Substitutions in a minibinder against a phosphohistidine phosphatase

The target is a phosphohistidine phosphatase from Sphingobacteriia.

Target sequence: MPKQLLIIRHAKAEEADFKKPDFKRALSHRGEKNAQEMAKRLKTKKLHPQILYSSPALRAISTTRYFAHELGIAQSDIIQDPEIYDALTDTLLNCINRMDDQADFVALFGHNPSITDLVNKFCGAEIYNIPTCGIALIQFPFDSWKMLSAGTGELILYDYPKNEH

Starting binder: MSELERLERLLRRARRFYREAARAARKYARYYRRRMKRAKENGASPEELALLEKKFEFFVRFFRRRFQKMQKRIERLEREVREARRNQ

Predicted starting complex, target first:
């Protein structure tokens, strides 16, 4: 099956606080609501990733868990990858190129600016900045993750919490 | 930034992406052709060869559709740039 990649920015976190490590910043109340809403939108569209790759940062893995719950995805199908945290674009691409080819539809929960840059490089999109809990679904013509590269993707869906006006 | 400068920037980016996609399409077209040739040489079953052909056909249709869309976008931007230049 041709590969589909769903790139998701973590939902809104609490404001930065020098007393807490960035890695442990939790989702805000609004962020929790947005994660639930956006996961429901995927469910309504019958978009069910087989595996969820996530940055282990609390805000990212918390977002991932809301999506897994709504979409009925088992905890064992959530993979935390430390390399996604603070990743440069090329690091994210390497993470994607190493994914297991037995899965044909995968989500990656990550951080800006690299996820925005990656979506633009894959698809030729003109996205300035993916909003928190924004989702980008990209279709590729390949059946192997190692073949995904700049210029080879098509943006099928781009959505975010306030995409109604 | 002026509307003309914005449109010129968008046009340059669209053309750059088109070239990048074309390079990728040529690279992977060569890859698929070699893969099919080796499969035939190695005695691949009719089912294996049919599967490889199906993958190649999907790849060709995917990029054909993408290039058509990119070309239409480039043509639209070229028209908008020309119009913006006339209005200066």

Every structure and outcome here comes from computation, and none has been measured.

The first mutant puts phenylalanine in place of the binder's Leu10, tyrosine in place of Phe63 and threonine in place of Lys69. The original residues touch the target's Glu126, Thr152 and Glu154 respectively, the lysine through a salt bridge. The mutant comes out far behind in the prediction, with no reliable placement on the target. Threonine cannot supply that salt bridge, but any of the three substitutions could be responsible.

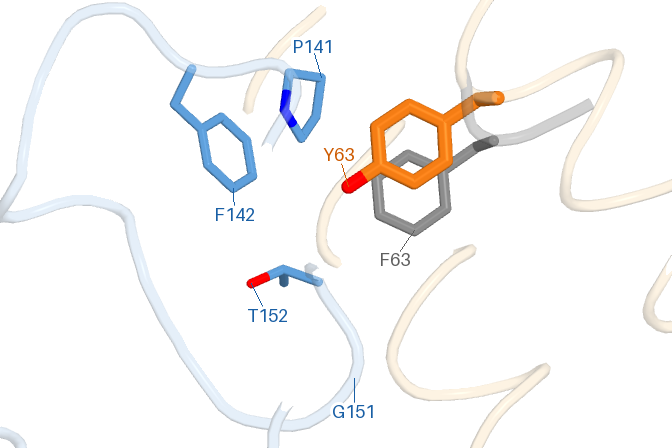
Tyrosine in place of Phe63 near the target's Pro141, Phe142 and Thr152, with the old side chain gray, the new one orange and target residues blue. These views use one predicted model apiece and draw its polar contacts as dashes; the description keeps to bonds found in a majority of the models.

Next come tyrosine in place of Leu10, which lies against the target's Glu126, and phenylalanine in place of Lys55, which forms a salt bridge with the target's Asp143. This pair is predicted to stabilize the complex and becomes the running best. Tyr10 keeps the Glu126 contact, while Phe55 spreads across the target's Met1, Pro2, Pro141, Phe142 and Asp143, and the binder's Arg35 takes over the salt bridge. A ring plausibly suits this largely nonpolar patch, though neither substitution is tested alone.

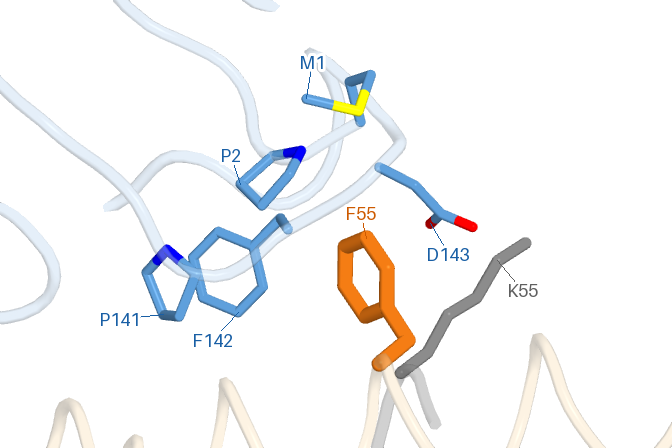
Phenylalanine in place of Lys55, with the target's Met1, Pro2, Pro141, Phe142 and Asp143.

The following mutant has threonine in place of Phe17, leucine in place of Ala21 and histidine in place of Lys69. On the target, Phe17 covers Phe122 through Gly124 and Gly151, Ala21 also meets Gly151, and Lys69 pairs with Glu154. It is far inferior by the score, and its position on the target is uncertain. Crowding at 21, lost packing at 17 and lost charge at 69 are all possible causes.

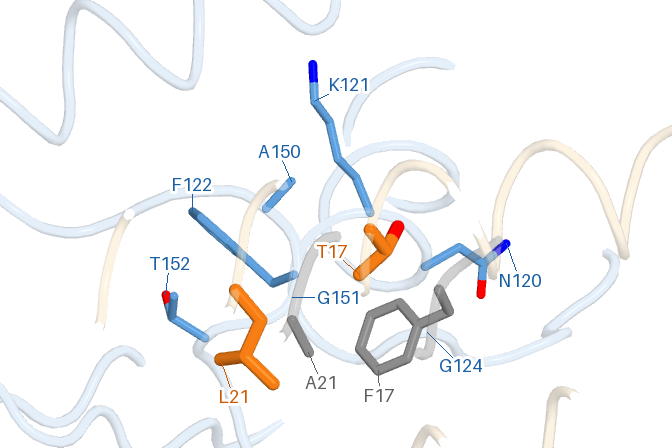
Threonine in place of Phe17 and leucine in place of Ala21, near the target's Phe122, Gly124 and Gly151.

Histidine in place of Met70 alters a second-helix residue that has no consistent contact with the target. The substitution is predicted to diminish binding. His70 only grazes the target's Cys123, and the binder's Lys69 loses its salt bridge to Glu154, so the ring seems to disturb a neighbor for little return.

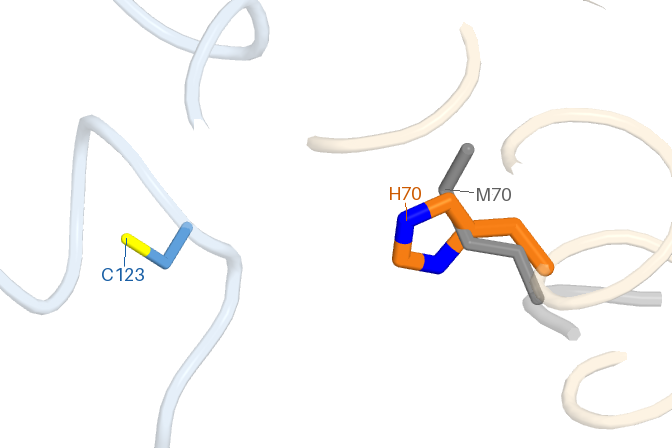
Histidine in place of Met70, beside the target's Cys123.

On the first helix, histidine in place of Ala21, glutamate in place of Ala24 and tryptophan in place of Tyr32 are tried together. Ala21 rests against the target's Gly151, Ala24 brushes its Ala150 and Thr152, and Tyr32 meets its Met147. The mutant is predicted to bind far more weakly, and no dependable arrangement emerges. All three side chains grow, and the alanine sites may lack room.

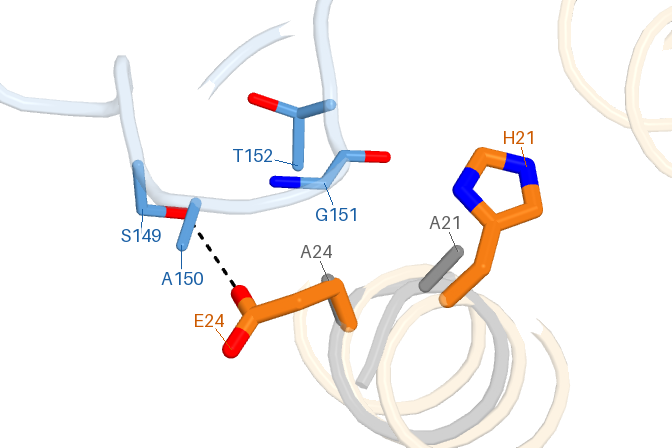
Glutamate in place of Ala24 and histidine in place of Ala21, facing the target's Ser149 through Thr152.

Serine in place of Glu20 shortens a side chain in light contact with the target's Ala150. This mutant comes out behind in the prediction. Ser20 makes no lasting contact, although so small a loss hardly explains the result.

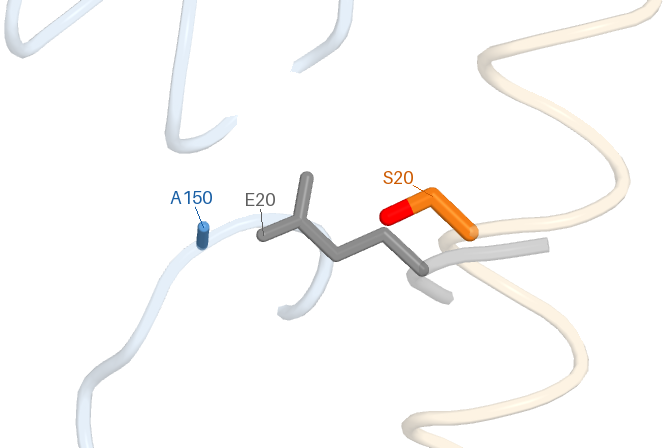
Serine in place of Glu20, near the target's Ala150.

Another mutant combines methionine in place of Tyr10, isoleucine in place of Phe17 and alanine in place of Arg30. Tyr10 touches the target's Glu126, Phe17 covers its stretch around Gly124 and Gly151, and Arg30 has no regular partner. The combination is superior by the score and is carried forward. Met10 retains Glu126, Ile17 touches its surroundings only lightly, and Ala30 stays clear. The binder's Tyr32 gains hydrogen bonds to the target's Asp143, while some other contacts go, including the salt bridge from the binder's Arg13 to Glu126. The binder may be seated differently, but no single substitution can take the credit.

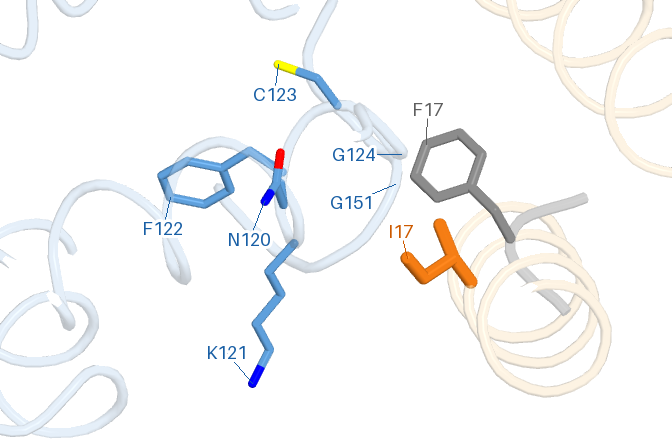
Isoleucine in place of Phe17, with the target's Asn120 through Gly124 and Gly151.

Leucine in place of Tyr31 removes a ring that lies against the target's Met147. It is predicted to destabilize the complex. Leu31 scarcely reaches the methionine, and the binder's Tyr32 loses part of its hold on the target's Asp143. Tyrosine's reach probably helps seat this end of the helix.

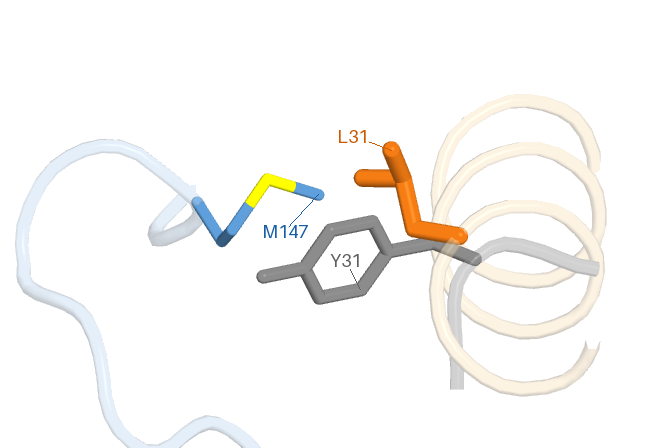
Leucine in place of Tyr31, beside the target's Met147.

Lysine in place of Tyr32 changes a residue that touches the target's Met147 and hydrogen-bonds to both the backbone and side chain of its Asp143. The mutant is predicted to bind much more weakly. Lys32 does form a salt bridge with Asp143, but the binder's Tyr31 loses Met147, and its Phe55 loses the target's Pro2 and Phe142. A charge pair apparently cannot replace a ring that offers packing and hydrogen bonding together.

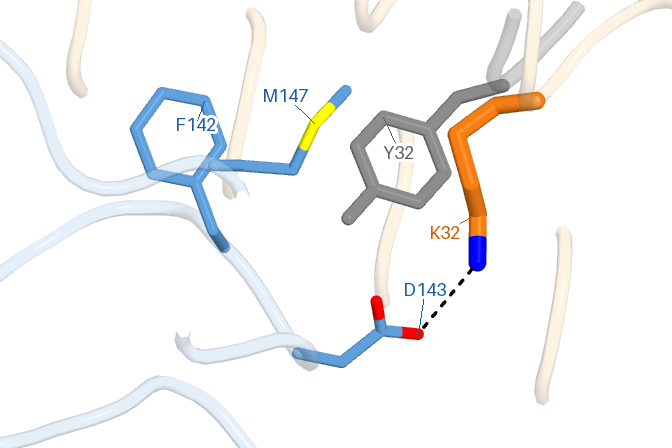
Lysine in place of Tyr32, with the target's Phe142, Asp143 and Met147.

Tryptophan in place of Tyr31 comes with tyrosine in place of Phe63 and glycine in place of Leu77. On the target, Tyr31 contacts Met147, Phe63 contacts Pro141, Phe142 and Thr152, and Leu77 skims Glu126. The result is far inferior by the score. Trp31 leaves Met147, Tyr63 loses Thr152, Gly77 makes no stable contact, and the binder's Tyr32 lets go of the target's Asp143. Altered packing may be to blame, and glycine could also loosen the helix.

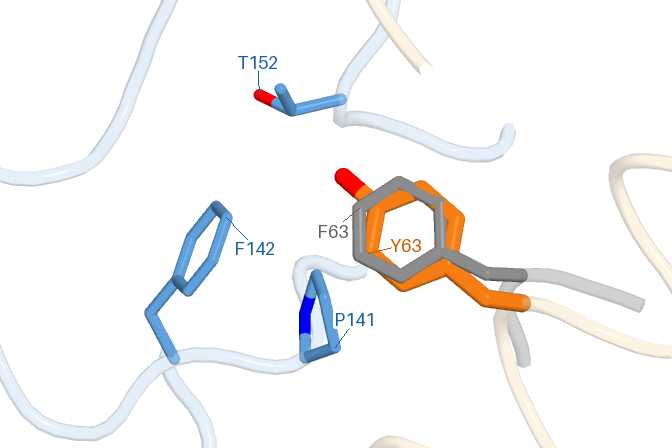
Tyrosine in place of Phe63, among the target's Pro141, Phe142 and Thr152.

Leucine in place of Tyr28 alters the binder's contact with the target's Phe142 and Met147. This is predicted to diminish binding sharply. Leu28 still touches both, yet the binder's Tyr32 loses Met147 and part of its grip on the target's Asp143. The ring at 28 likely supports its neighbor in a way leucine cannot.

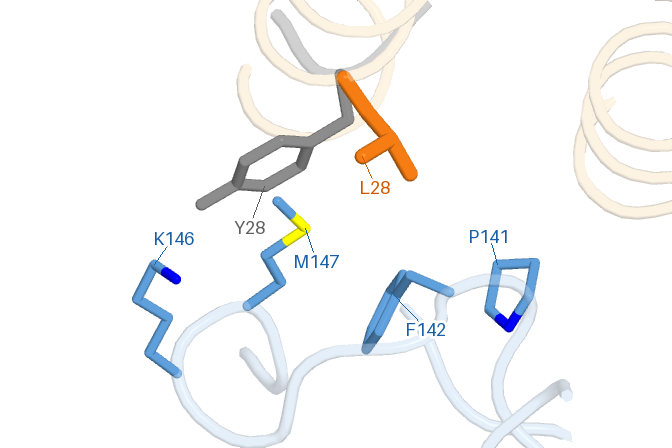
Leucine in place of Tyr28, near the target's Phe142 and Met147.

The next mutant has lysine in place of Arg35, a salt-bridge partner of the target's Asp143, and tyrosine in place of Phe58, which touches the target's Pro2, Gln139 and Pro141. It comes out behind in the prediction. Lys35 keeps the bridge and Tyr58 keeps both prolines but loses Gln139. The binder's Tyr28 now bonds to Asp143 while Tyr32 detaches from it, suggesting that even conservative changes can upset this network.

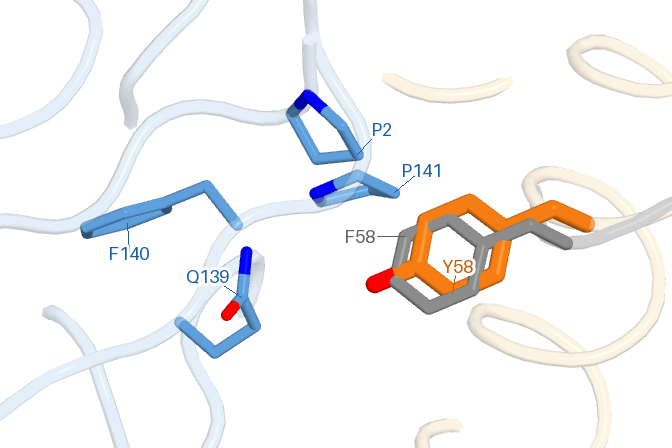
Tyrosine in place of Phe58, with the target's Pro2, Gln139 and Pro141.

Methionine in place of Phe63 puts a flexible chain where a ring meets the target's Pro141, Phe142 and Thr152. Predicted binding is essentially unchanged, and the running best stays. Met63 keeps Pro141 and Thr152. The binder's Tyr32 loses its hydrogen bonds, but its Arg66 and Met70 gain contacts with the target's Gly151, perhaps in compensation.

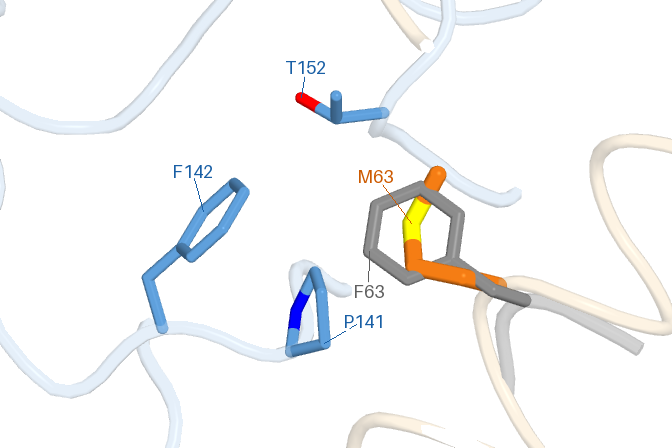
Methionine in place of Phe63, beside the target's Pro141, Phe142 and Thr152.

Alanine in place of Ile17, isoleucine in place of Phe58 and tryptophan in place of Arg66 follow. Ile17 lightly touches the target around Gly124 and Gly151, and Phe58 meets its Pro2, Gln139 and Pro141. Arg66 hydrogen-bonds to the target's backbone at Cys123 and Gly153. The set is predicted to destabilize the complex severely, leaving no trustworthy model of it. Tryptophan is unlikely to reproduce arginine's bonds, though the two smaller side chains may also cost packing.

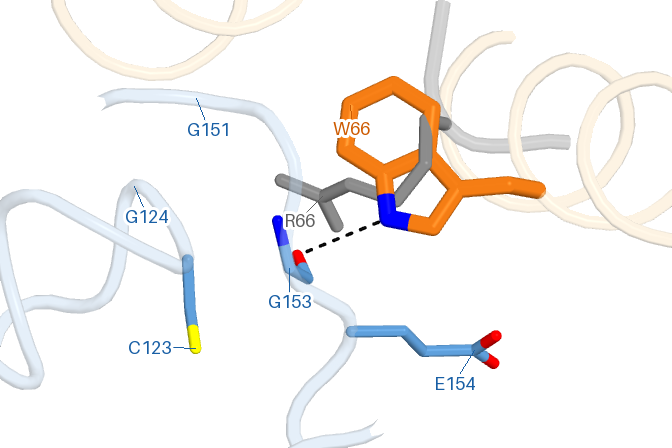
Tryptophan in place of Arg66, near the target's Cys123, Gly153 and Glu154.

Glutamate in place of Arg16 is then combined with serine in place of Glu20 and methionine in place of Phe63. Arg16 has no persistent partner, Glu20 rests on the target's Ala150, and Phe63 meets its Pro141, Phe142 and Thr152. The mutant is about level by the score and is not kept. Glu16 stays free, Ser20 brushes the target's Ser149 and Ala150, and Met63 behaves as before. New bonds from the binder's Ala21 and Arg66 to the target's backbone may offset Tyr32's loss of Asp143. The earlier cost of serine at 20 is not evident in this setting.

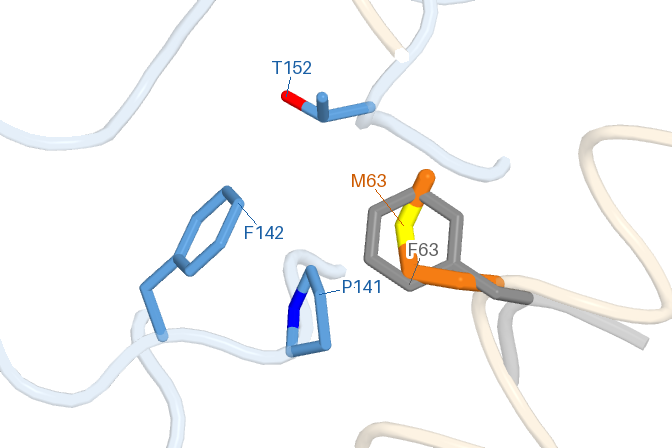
Methionine in place of Phe63, with the target's Pro141, Phe142 and Thr152.

Histidine in place of Met70 is tried on the present running best, where the methionine just reaches the target's Gly151. It is predicted to boost binding and is kept. His70 lies against Gly151 and hydrogen-bonds to its backbone, while the binder's Arg13 and Arg73 gain contacts with the target's Asp117 and Gly124 respectively. The same substitution came out behind when the binder had Tyr10, Phe17 and Arg30. Perhaps the smaller Ile17 now leaves room for histidine near Gly151.

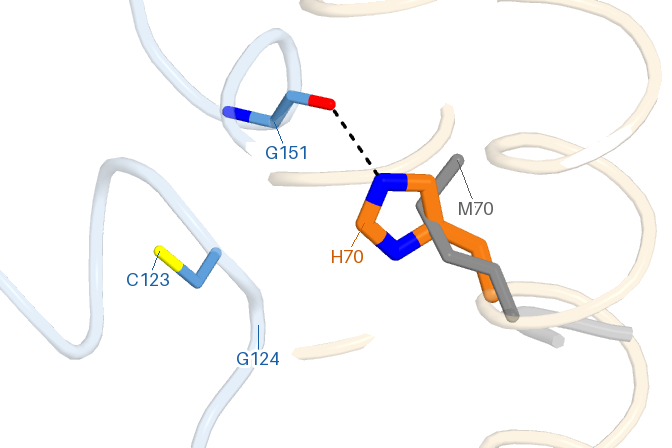
Histidine in place of Met70, with the target's Cys123, Gly124 and Gly151.

That mutant is the overall best, far superior to the start by the score and with a confidently predicted interface. It differs from the start by Met10, Ile17, Ala30, Phe55 and His70.

Final binder: MSELERLERMLRRARRIYREAARAARKYAAYYRRRMKRAKENGASPEELALLEKFFEFFVRFFRRRFQKHQKRIERLEREVREARRNQ

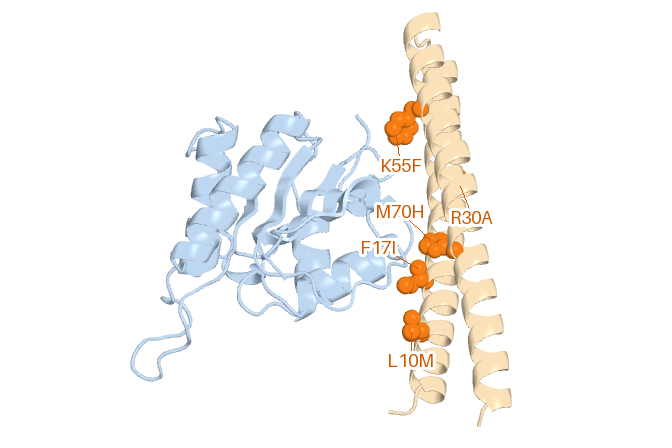
The final complex, with the target pale blue, the binder pale orange and side chains that differ from the start as orange spheres.

The predictions favor a broad nonpolar face against the target's Pro2, Pro141 and Phe142, supplied by phenylalanines at binder positions 55, 58, 59, 62 and 63, with methionine tolerated at 63. They favor tyrosines at 28, 31 and 32 around the target's Met147 and Asp143, where leucine at 28 or 31 and lysine at 32 each lose ground. Positive side chains meet the target's acids in the final model: Arg13 with Asp117, Arg35 with Asp143, Arg66 and Lys69 with Glu154, and Arg73 and Arg76 with Glu126. The target's backbone offers hydrogen bonds to the binder's Arg66 and His70, although histidine is favored only in the later background. Enlarging the binder's Ala21 or Ala24, or replacing its Arg66 or Lys69, looks best avoided, though that evidence comes only from mutants with several substitutions.